The target was a Mur ligase C-terminal domain-containing protein from Pseudomonadota.

Target sequence: MTFVNDSKATNVDAAARSLALFPRVRWIVGGQLKDDGISALQSSLDPVVKAYAIGAQAMEVVRDLKGVEVEVCSDMATAVRSAAKESEPGDTVLLAPAAASFDAYGSFEERGEDFVAEVRKATR

Starting nanobody (VHH), numbered sequentially along the chain: QVQLVESGGGSVQAGGSLRLSCAASGKIDSTYLVGWFRQAPGKEREGVAALYVINGRTYYADSVKGRFTVSLDNAKNTVYLQMNSLKPEDTALYYCAAVRVSSGRGYTTKAKFYWGQGTQVTVSA

Predicted structure:
Amino acid sequence: MTFVNDSKATNVDAAARSLALFPRVRWIVGGQLKDDGISALQSSLDPVVKAYAIGAQAMEVVRDLKGVEVEVCSDMATAVRSAAKESEPGDTVLLAPAAASFDAYGSFEERGEDFVAEVRKATR
Amino acid sequence: QVQLVESGGGSVQAGGSLRLSCAASGKIDSTYLVGWFRQAPGKEREGVAALYVINGRTYYADSVKGRFTVSLDNAKNTVYLQMNSLKPEDTALYYCAAVRVSSGRGYTTKAKFYWGQGTQVTVSA
């Protein structure tokens, strides 16, 4: 399995481009979403095996995503651990939040560093 | 299953306060994320406040931060939204919401969204 940190994907357009790079994605998504939410990503979900919703607007992710299994996770550690545990060969665990990070982090770089740290713990 | 019933809506002048209540039929425990949404006429339903029961962490929409407080009374199994310094733009139908949160096992916690029927809040200028 592969882990990809795209924490800089702070909006739906950036997240859509990231999702399109991989054939099978376990998608970590959420944070401080824009007013329109993530409904615009509905046409980009073909590669998504499962979504792991985090952050302030995880309920909005559940509300807005259709046809994709969504698990709500209380933090990055839980999202990474669940995604790693459930992964199959050929899966990509992708952090492409489509959201600003300021609900839980000082920057998107800090969010990305948290993801990398949790990946190292889950893959030891 | 959880059924959610909101109450406490009403009419109030700008600057006033209201407390909304959401009585839950099933136990609201650490496996839930609970919160409030609102829908103003002609607008989409938007998230207002959220509470992760497991760790007590709360989140608020920027438009209500510092004015609204979400809480859970475990003994009464009731979610509250305390709304202070109300503004006319807070006028909306307010919904209590709940969703199951992962237990850390990663496979069985499909997010199922539970809604109440809503309670109307009207804030006059």

All structures and binding effects described here were computed, not measured, and could be mistaken.

## Step 1: G35L

With G35L, the binder was predicted to bind the target far less avidly than the starting design did. Binder Gly35, in CDR1, had only grazed Met59 on a target helix. The leucine variant could not be placed on the target with confidence, so its contacts were unknown. Glycine has no side chain, and the binder's Leu33, Phe37, Val99 and Phe113 already surrounded Met59, so a leucine may have had nowhere to fit. The starting design remained the running best.

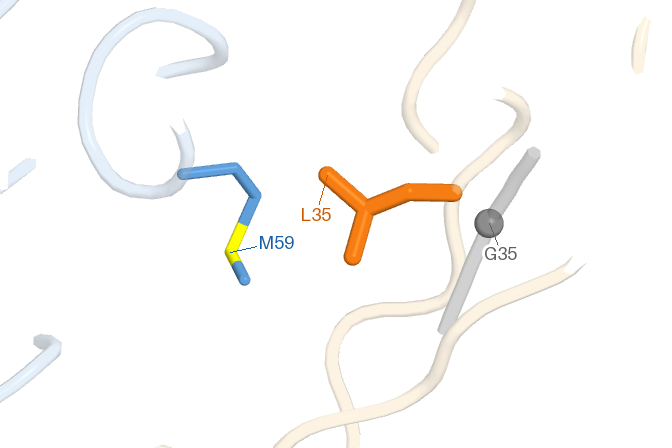
G35L beside target Met59, with the old side chain in gray, the new one in orange and the target in blue. The close-ups each come from a single predicted structure, whose polar contacts are dashed; the text follows the consensus of the predictions, so the two can differ.

## Step 2: R100E

In the event of R100E, predicted affinity for the target decreased. Arginine and glutamate alike made only glancing contact with target Val72 from this CDR3 position. The differences lay elsewhere: binder Val99 lost its packing against target Met59, and binder Ala111 lost its backbone hydrogen bond with target Val70. Reversing the charge may have shifted the loop, weakening the hold of other residues. The substitution was dropped.

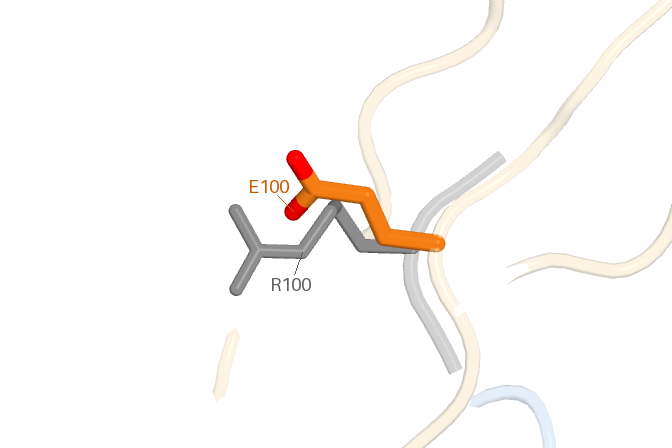
R100E, with no target residue near enough to be drawn.

## Step 3: Y52Q and A111G

Think of Y52Q with A111G as a large downgrade to predicted binding. In CDR2, Tyr52 had hydrogen-bonded to the backbone of target Gly55 and rested against Ser74; glutamine bonded to the Ser74 backbone instead. In CDR3, Ala111 had packed against target Val62 and paired backbones with Val70, whereas glycine kept no steady contact.

Binder Tyr59 also traded target Ala56 and Asp103 for Gln57, binder Val99 left target Val62, and binder Asp62 came close to the like-charged target Asp35. Losing an aromatic ring and a methyl group together seemed to have loosened the fit, though the blame could not be divided. Neither substitution was kept.

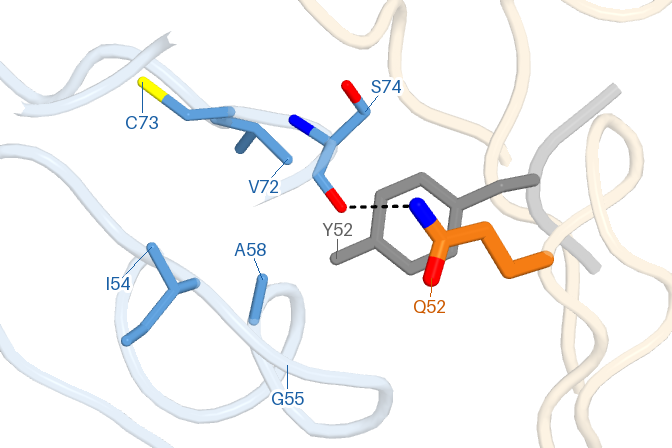
Y52Q among target Ile54, Gly55, Ala58, Val72, Cys73 and Ser74.

## Step 4: Y52D and A111P

Following Y52D and A111P, predicted binding was greatly reduced. No reliable arrangement of the complex emerged, so any explanation had to rest on the old contacts. Aspartate is short and charged, and probably could not reach the target's Gly55 backbone as tyrosine had. Proline lacks the amide hydrogen that a backbone donates to a hydrogen bond, which could have spoiled the pairing of binder position 111 with target Val70. Either might have been enough, and both were discarded.

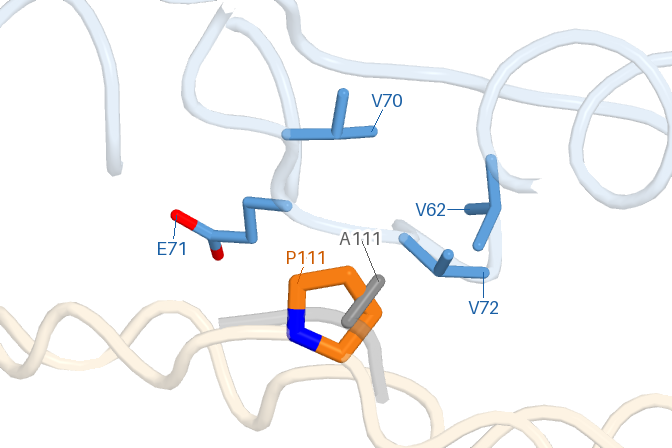
A111P near target Val62, Val70, Glu71 and Val72.

## Step 5: V99P and R105K

Binding-wise, the variant with V99P and R105K, both in CDR3, was predicted to be severely impaired. Its position on the target was too uncertain to interpret. Binder Val99 had sat against target Met59, Val62 and Val72, a hydrophobic patch spanning a helix and a strand, while Arg105 had merely brushed target Lys85. Lysine preserves the positive charge, but proline constrains the backbone, making V99P the likelier, though unproven, cause. The running best did not change.

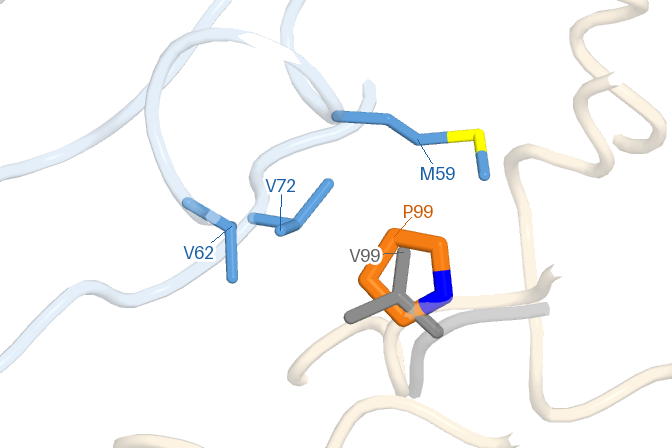
V99P facing target Met59, Val62 and Val72.

## Step 6: G35W and R105S

When G35W and R105S were modeled, the complex was strongly destabilized. Again there was no trustworthy structure to inspect. Both original residues had been in only faint contact with the target, Gly35 with Met59 and Arg105 with Lys85. Tryptophan is larger still than the leucine of step 1, so crowding was a plausible explanation, and the serine's own effect could not be read. Neither was retained.

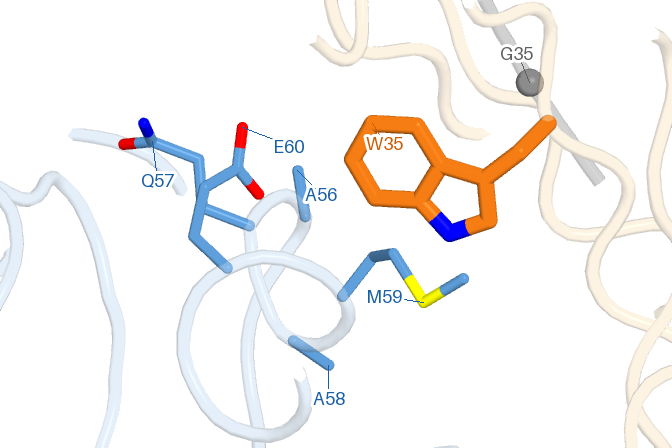
G35W beside target Ala56, Gln57, Ala58, Met59 and Glu60.

## Step 7: R105D and K110P

With R105D and K110P, the binder was predicted to bind more avidly. In CDR3, Lys110 had only skimmed target Glu69 and Val70, whereas proline packed against Glu69. Asp105 made no lasting contact, giving up arginine's light touch on target Lys85. Elsewhere, binder Phe113 gained packing against target Arg63, and binder Val99 lost it against Val62.

Proline may have stiffened the loop just before Ala111, the residue that paired with the target strand. Removing a positive charge near target Lys85 could also have eased repulsion. The credit could not be assigned to either alone, and both substitutions entered the new running best.

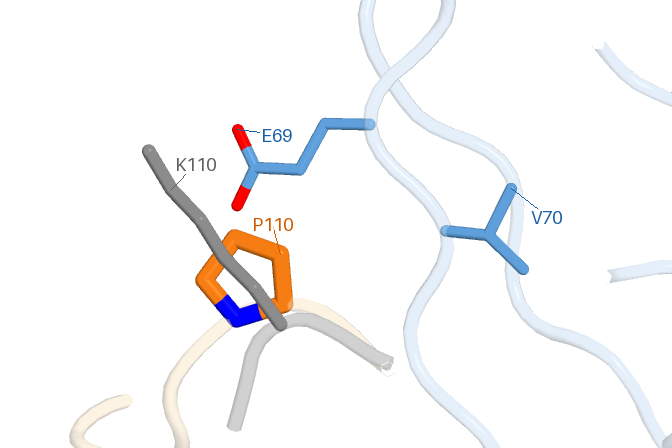
K110P next to target Glu69 and Val70.

## Step 8: T108S

In the event of T108S, predicted affinity stayed about where it was in the new running best. Binder Thr108, in CDR3, had lightly touched the target's strand residues Lys50 and Glu71. Serine, which keeps the hydroxyl but lacks the methyl, hydrogen-bonded to Lys50 and packed against Glu71. A surface hydrogen bond often just replaces one with water, which may be why it brought no clear gain. Threonine stayed.

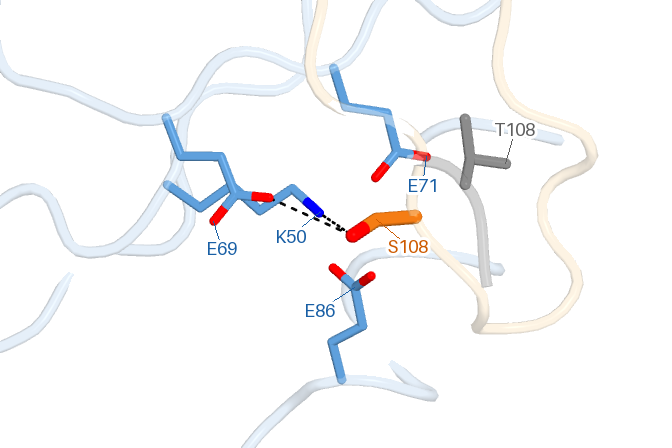
T108S with target Lys50, Glu69, Glu71 and Glu86.

## Step 9: Y52H and S103Q

Think of Y52H with S103Q as a steep downgrade to modeled binding. Binder Tyr52 had hydrogen-bonded to the target's Gly55 backbone and packed against Gly55 and Ser74; histidine only grazed Gly55 and Ala56. At CDR3 position 103, serine had brushed target Thr78, and glutamine brushed Ser74 as well.

The clearer loss was at position 52, where a smaller ring without tyrosine's hydroxyl apparently fell short. Glutamine, aspartate and histidine had now all appeared there in much weaker designs, although always with a second substitution. The pair was set aside.

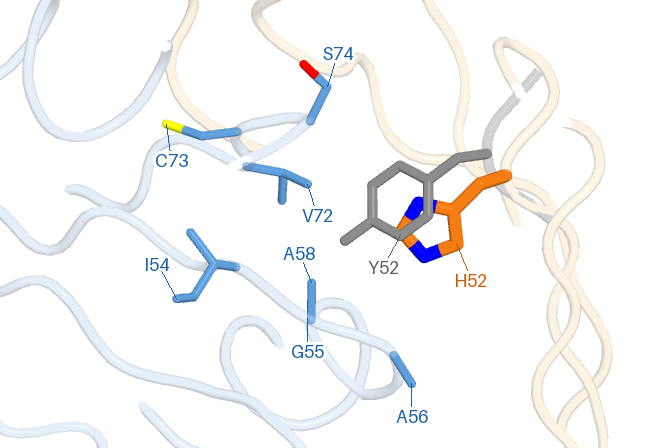
Y52H among target Ile54, Gly55, Ala56, Ala58, Val72, Cys73 and Ser74.

## Step 10: G35N and T108D

Following G35N and T108D, computed binding fell sharply. Asn35 packed against target Met59, which glycine had hardly reached, and binder Ala97 joined that contact. Asp108 exchanged threonine's faint contacts with target Lys50 and Glu71 for an equally faint one with Glu69.

The added packing did not account for the decline. Asparagine may have crowded the site or buried a polar group against methionine, and aspartate may have been repelled by the target's glutamates. Neither substitution was carried forward.

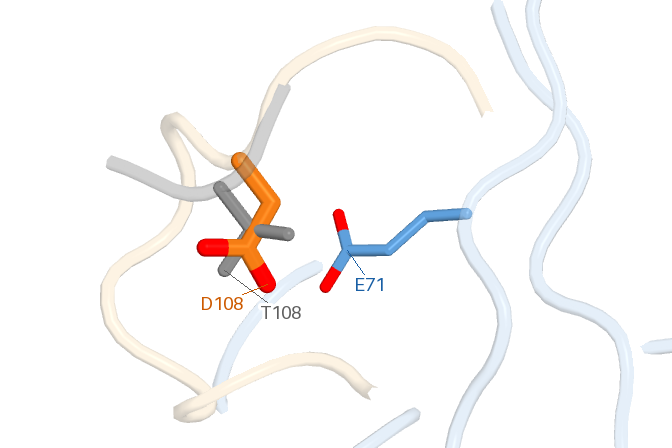
T108D near target Glu71.

## Step 11: F113L

Binding-wise, the F113L variant was predicted to be improved. Binder Phe113, late in CDR3, had lain against Met59, Val62 and Arg63 on the target helix. Leucine kept Met59 and Arg63 but gave up Val62, so the contacts alone did not explain the gain. A smaller side chain that was still hydrophobic may have let the binder settle more comfortably against the helix. F113L joined R105D and K110P in the running best.

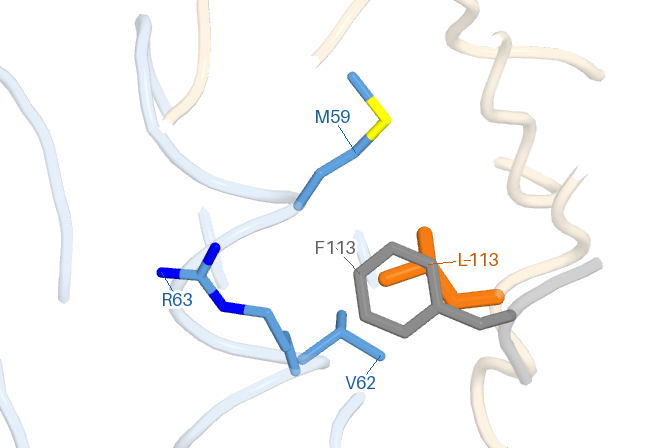
F113L against target Met59, Val62 and Arg63.

## Step 12: T31S and V99T

When T31S and V99T were modeled, the complex was essentially unaffected. Neither threonine nor serine at CDR1 position 31 touched the target consistently. Binder Val99 had packed against target Met59 and Val72, and threonine kept only Val72. Threonine has nearly the same branched shape as valine, which may have preserved the loop's form despite the added hydroxyl. The running best stood.

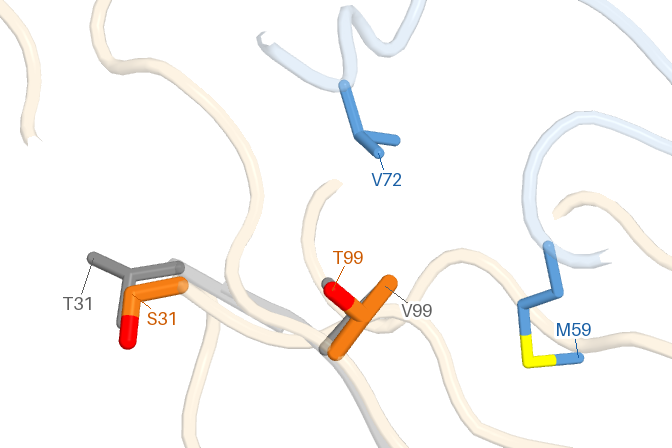
V99T, made together with T31S, beside target Met59 and Val72.

## Step 13: T108S and T109V

With T108S and T109V, the binder was expected to bind much as before. In this running best, Thr108 packed against target Glu71; serine instead hydrogen-bonded to Glu71 and Glu86. Its CDR3 neighbor Thr109 had no stable contact, and valine just reached target Val70 and Glu71. Binder Ala111 gained packing against Val70, while binder Gly104 lost a backbone hydrogen bond to target Arg81. These small gains and losses may have canceled, and the pair was not adopted.

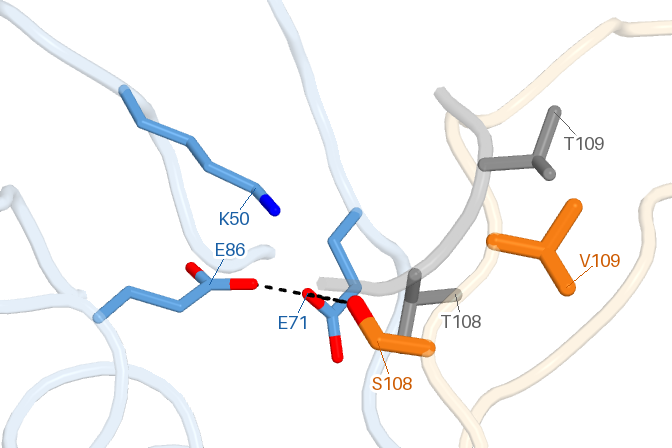
T108S, made together with T109V, near target Lys50, Glu71 and Glu86.

## Step 14: T108S

In the event of T108S alone, now on the Leu113 background, predicted affinity again stayed put. Serine once more replaced packing against target Glu71 with hydrogen bonds to Glu71 and Glu86, so those bonds did not require Val109. Its partners differed from those in step 8, suggesting a polar surface that offered a small hydroxyl several comparable options. Thr108 was retained.

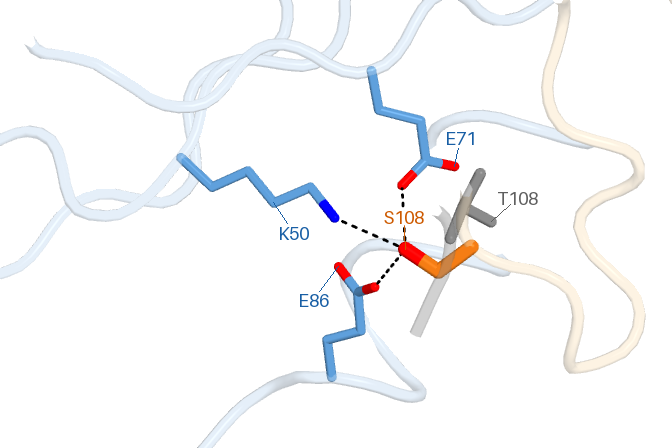
T108S alone, with target Lys50, Glu71 and Glu86.

## Step 15: V99T and T109V

Think of V99T with T109V as neutral for predicted binding. As in step 12, binder Thr99 held on to target Val72 but not Met59. Val109 brushed target Val70, where threonine had made no steady contact. Both swaps exchanged a methyl and a hydroxyl while preserving shape, which these positions appeared to tolerate. Neither was kept.

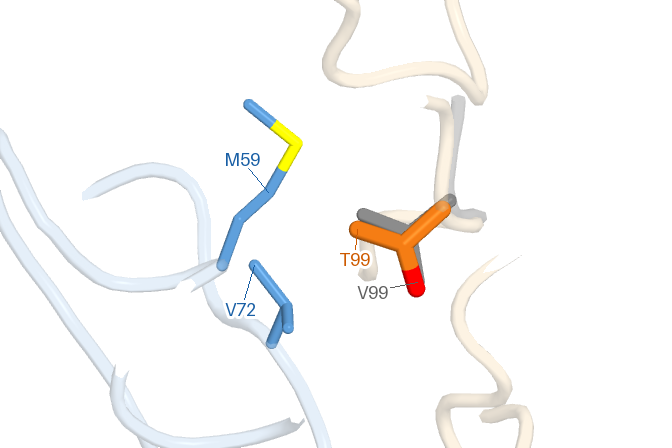
V99T beside target Met59 and Val72.

## Step 16: R100V and A111V

Following R100V and A111V, predicted binding was reduced. Binder position 100 still only grazed target Val72. Val111 packed against target Val62 and Val70 but lost alanine's backbone hydrogen bond with Val70, while binder Trp115 gained packing against target Arg63.

The bulkier valine may have held the backbones apart. However, the same bond had vanished with R100E alone, so losing Arg100 could also have been responsible. Both substitutions were dropped.

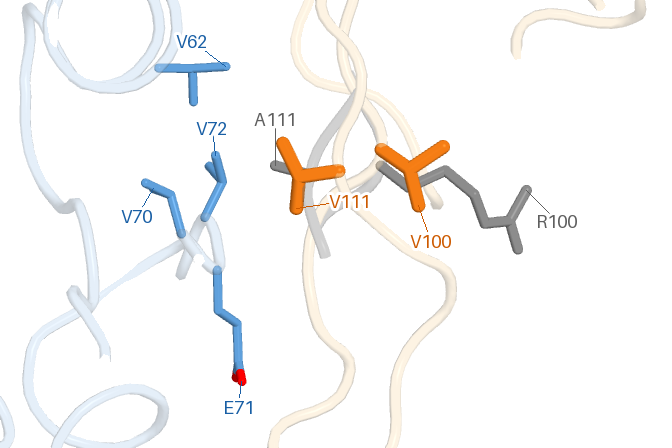
A111V, made together with R100V, near target Val62, Val70, Glu71 and Val72.

## The overall best design

The best design came from step 11 and carried R105D, K110P and F113L. It was predicted to bind far better than the starting nanobody, and its interface was modeled with confidence.

Final sequence: QVQLVESGGGSVQAGGSLRLSCAASGKIDSTYLVGWFRQAPGKEREGVAALYVINGRTYYADSVKGRFTVSLDNAKNTVYLQMNSLKPEDTALYYCAAVRVSSGDGYTTPAKLYWGQGTQVTVSA

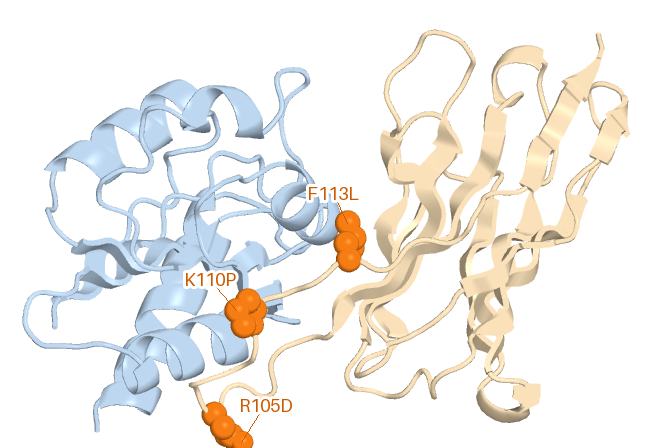
The whole final complex, with the target in pale blue, the binder in pale orange and the side chains that differ from the start as orange spheres.

The predictions favored hydrophobic cover for target Met59, supplied by binder Leu33, Phe37, Val99 and Leu113. Leucine was preferred to phenylalanine at 113, and position 99 accepted valine or the similarly shaped threonine. They also favored CDR3 lying along the target strand, with binder Ser102 and Ala111 pairing backbones with Val72 and Val70, and Val101 packing alongside. In CDR2, the preference was for Tyr52 reaching the target's Gly55 backbone, with Tyr59 resting nearby.

Around this core, the favored design combined Pro110 against target Glu69 with aspartate at 105. Binder Arg45, Gly104 and Tyr107 made backbone hydrogen bonds to target Arg63, Arg81 and Glu86, respectively. Either threonine or serine suited position 108, and threonine or valine suited 109.

The predictions argued against adding a side chain at binder Gly35 or replacing Arg100, Tyr52 or Ala111, and against proline at 99 or aspartate at 108. Only G35L and R100E among these were tested alone, so the other cautions were less certain.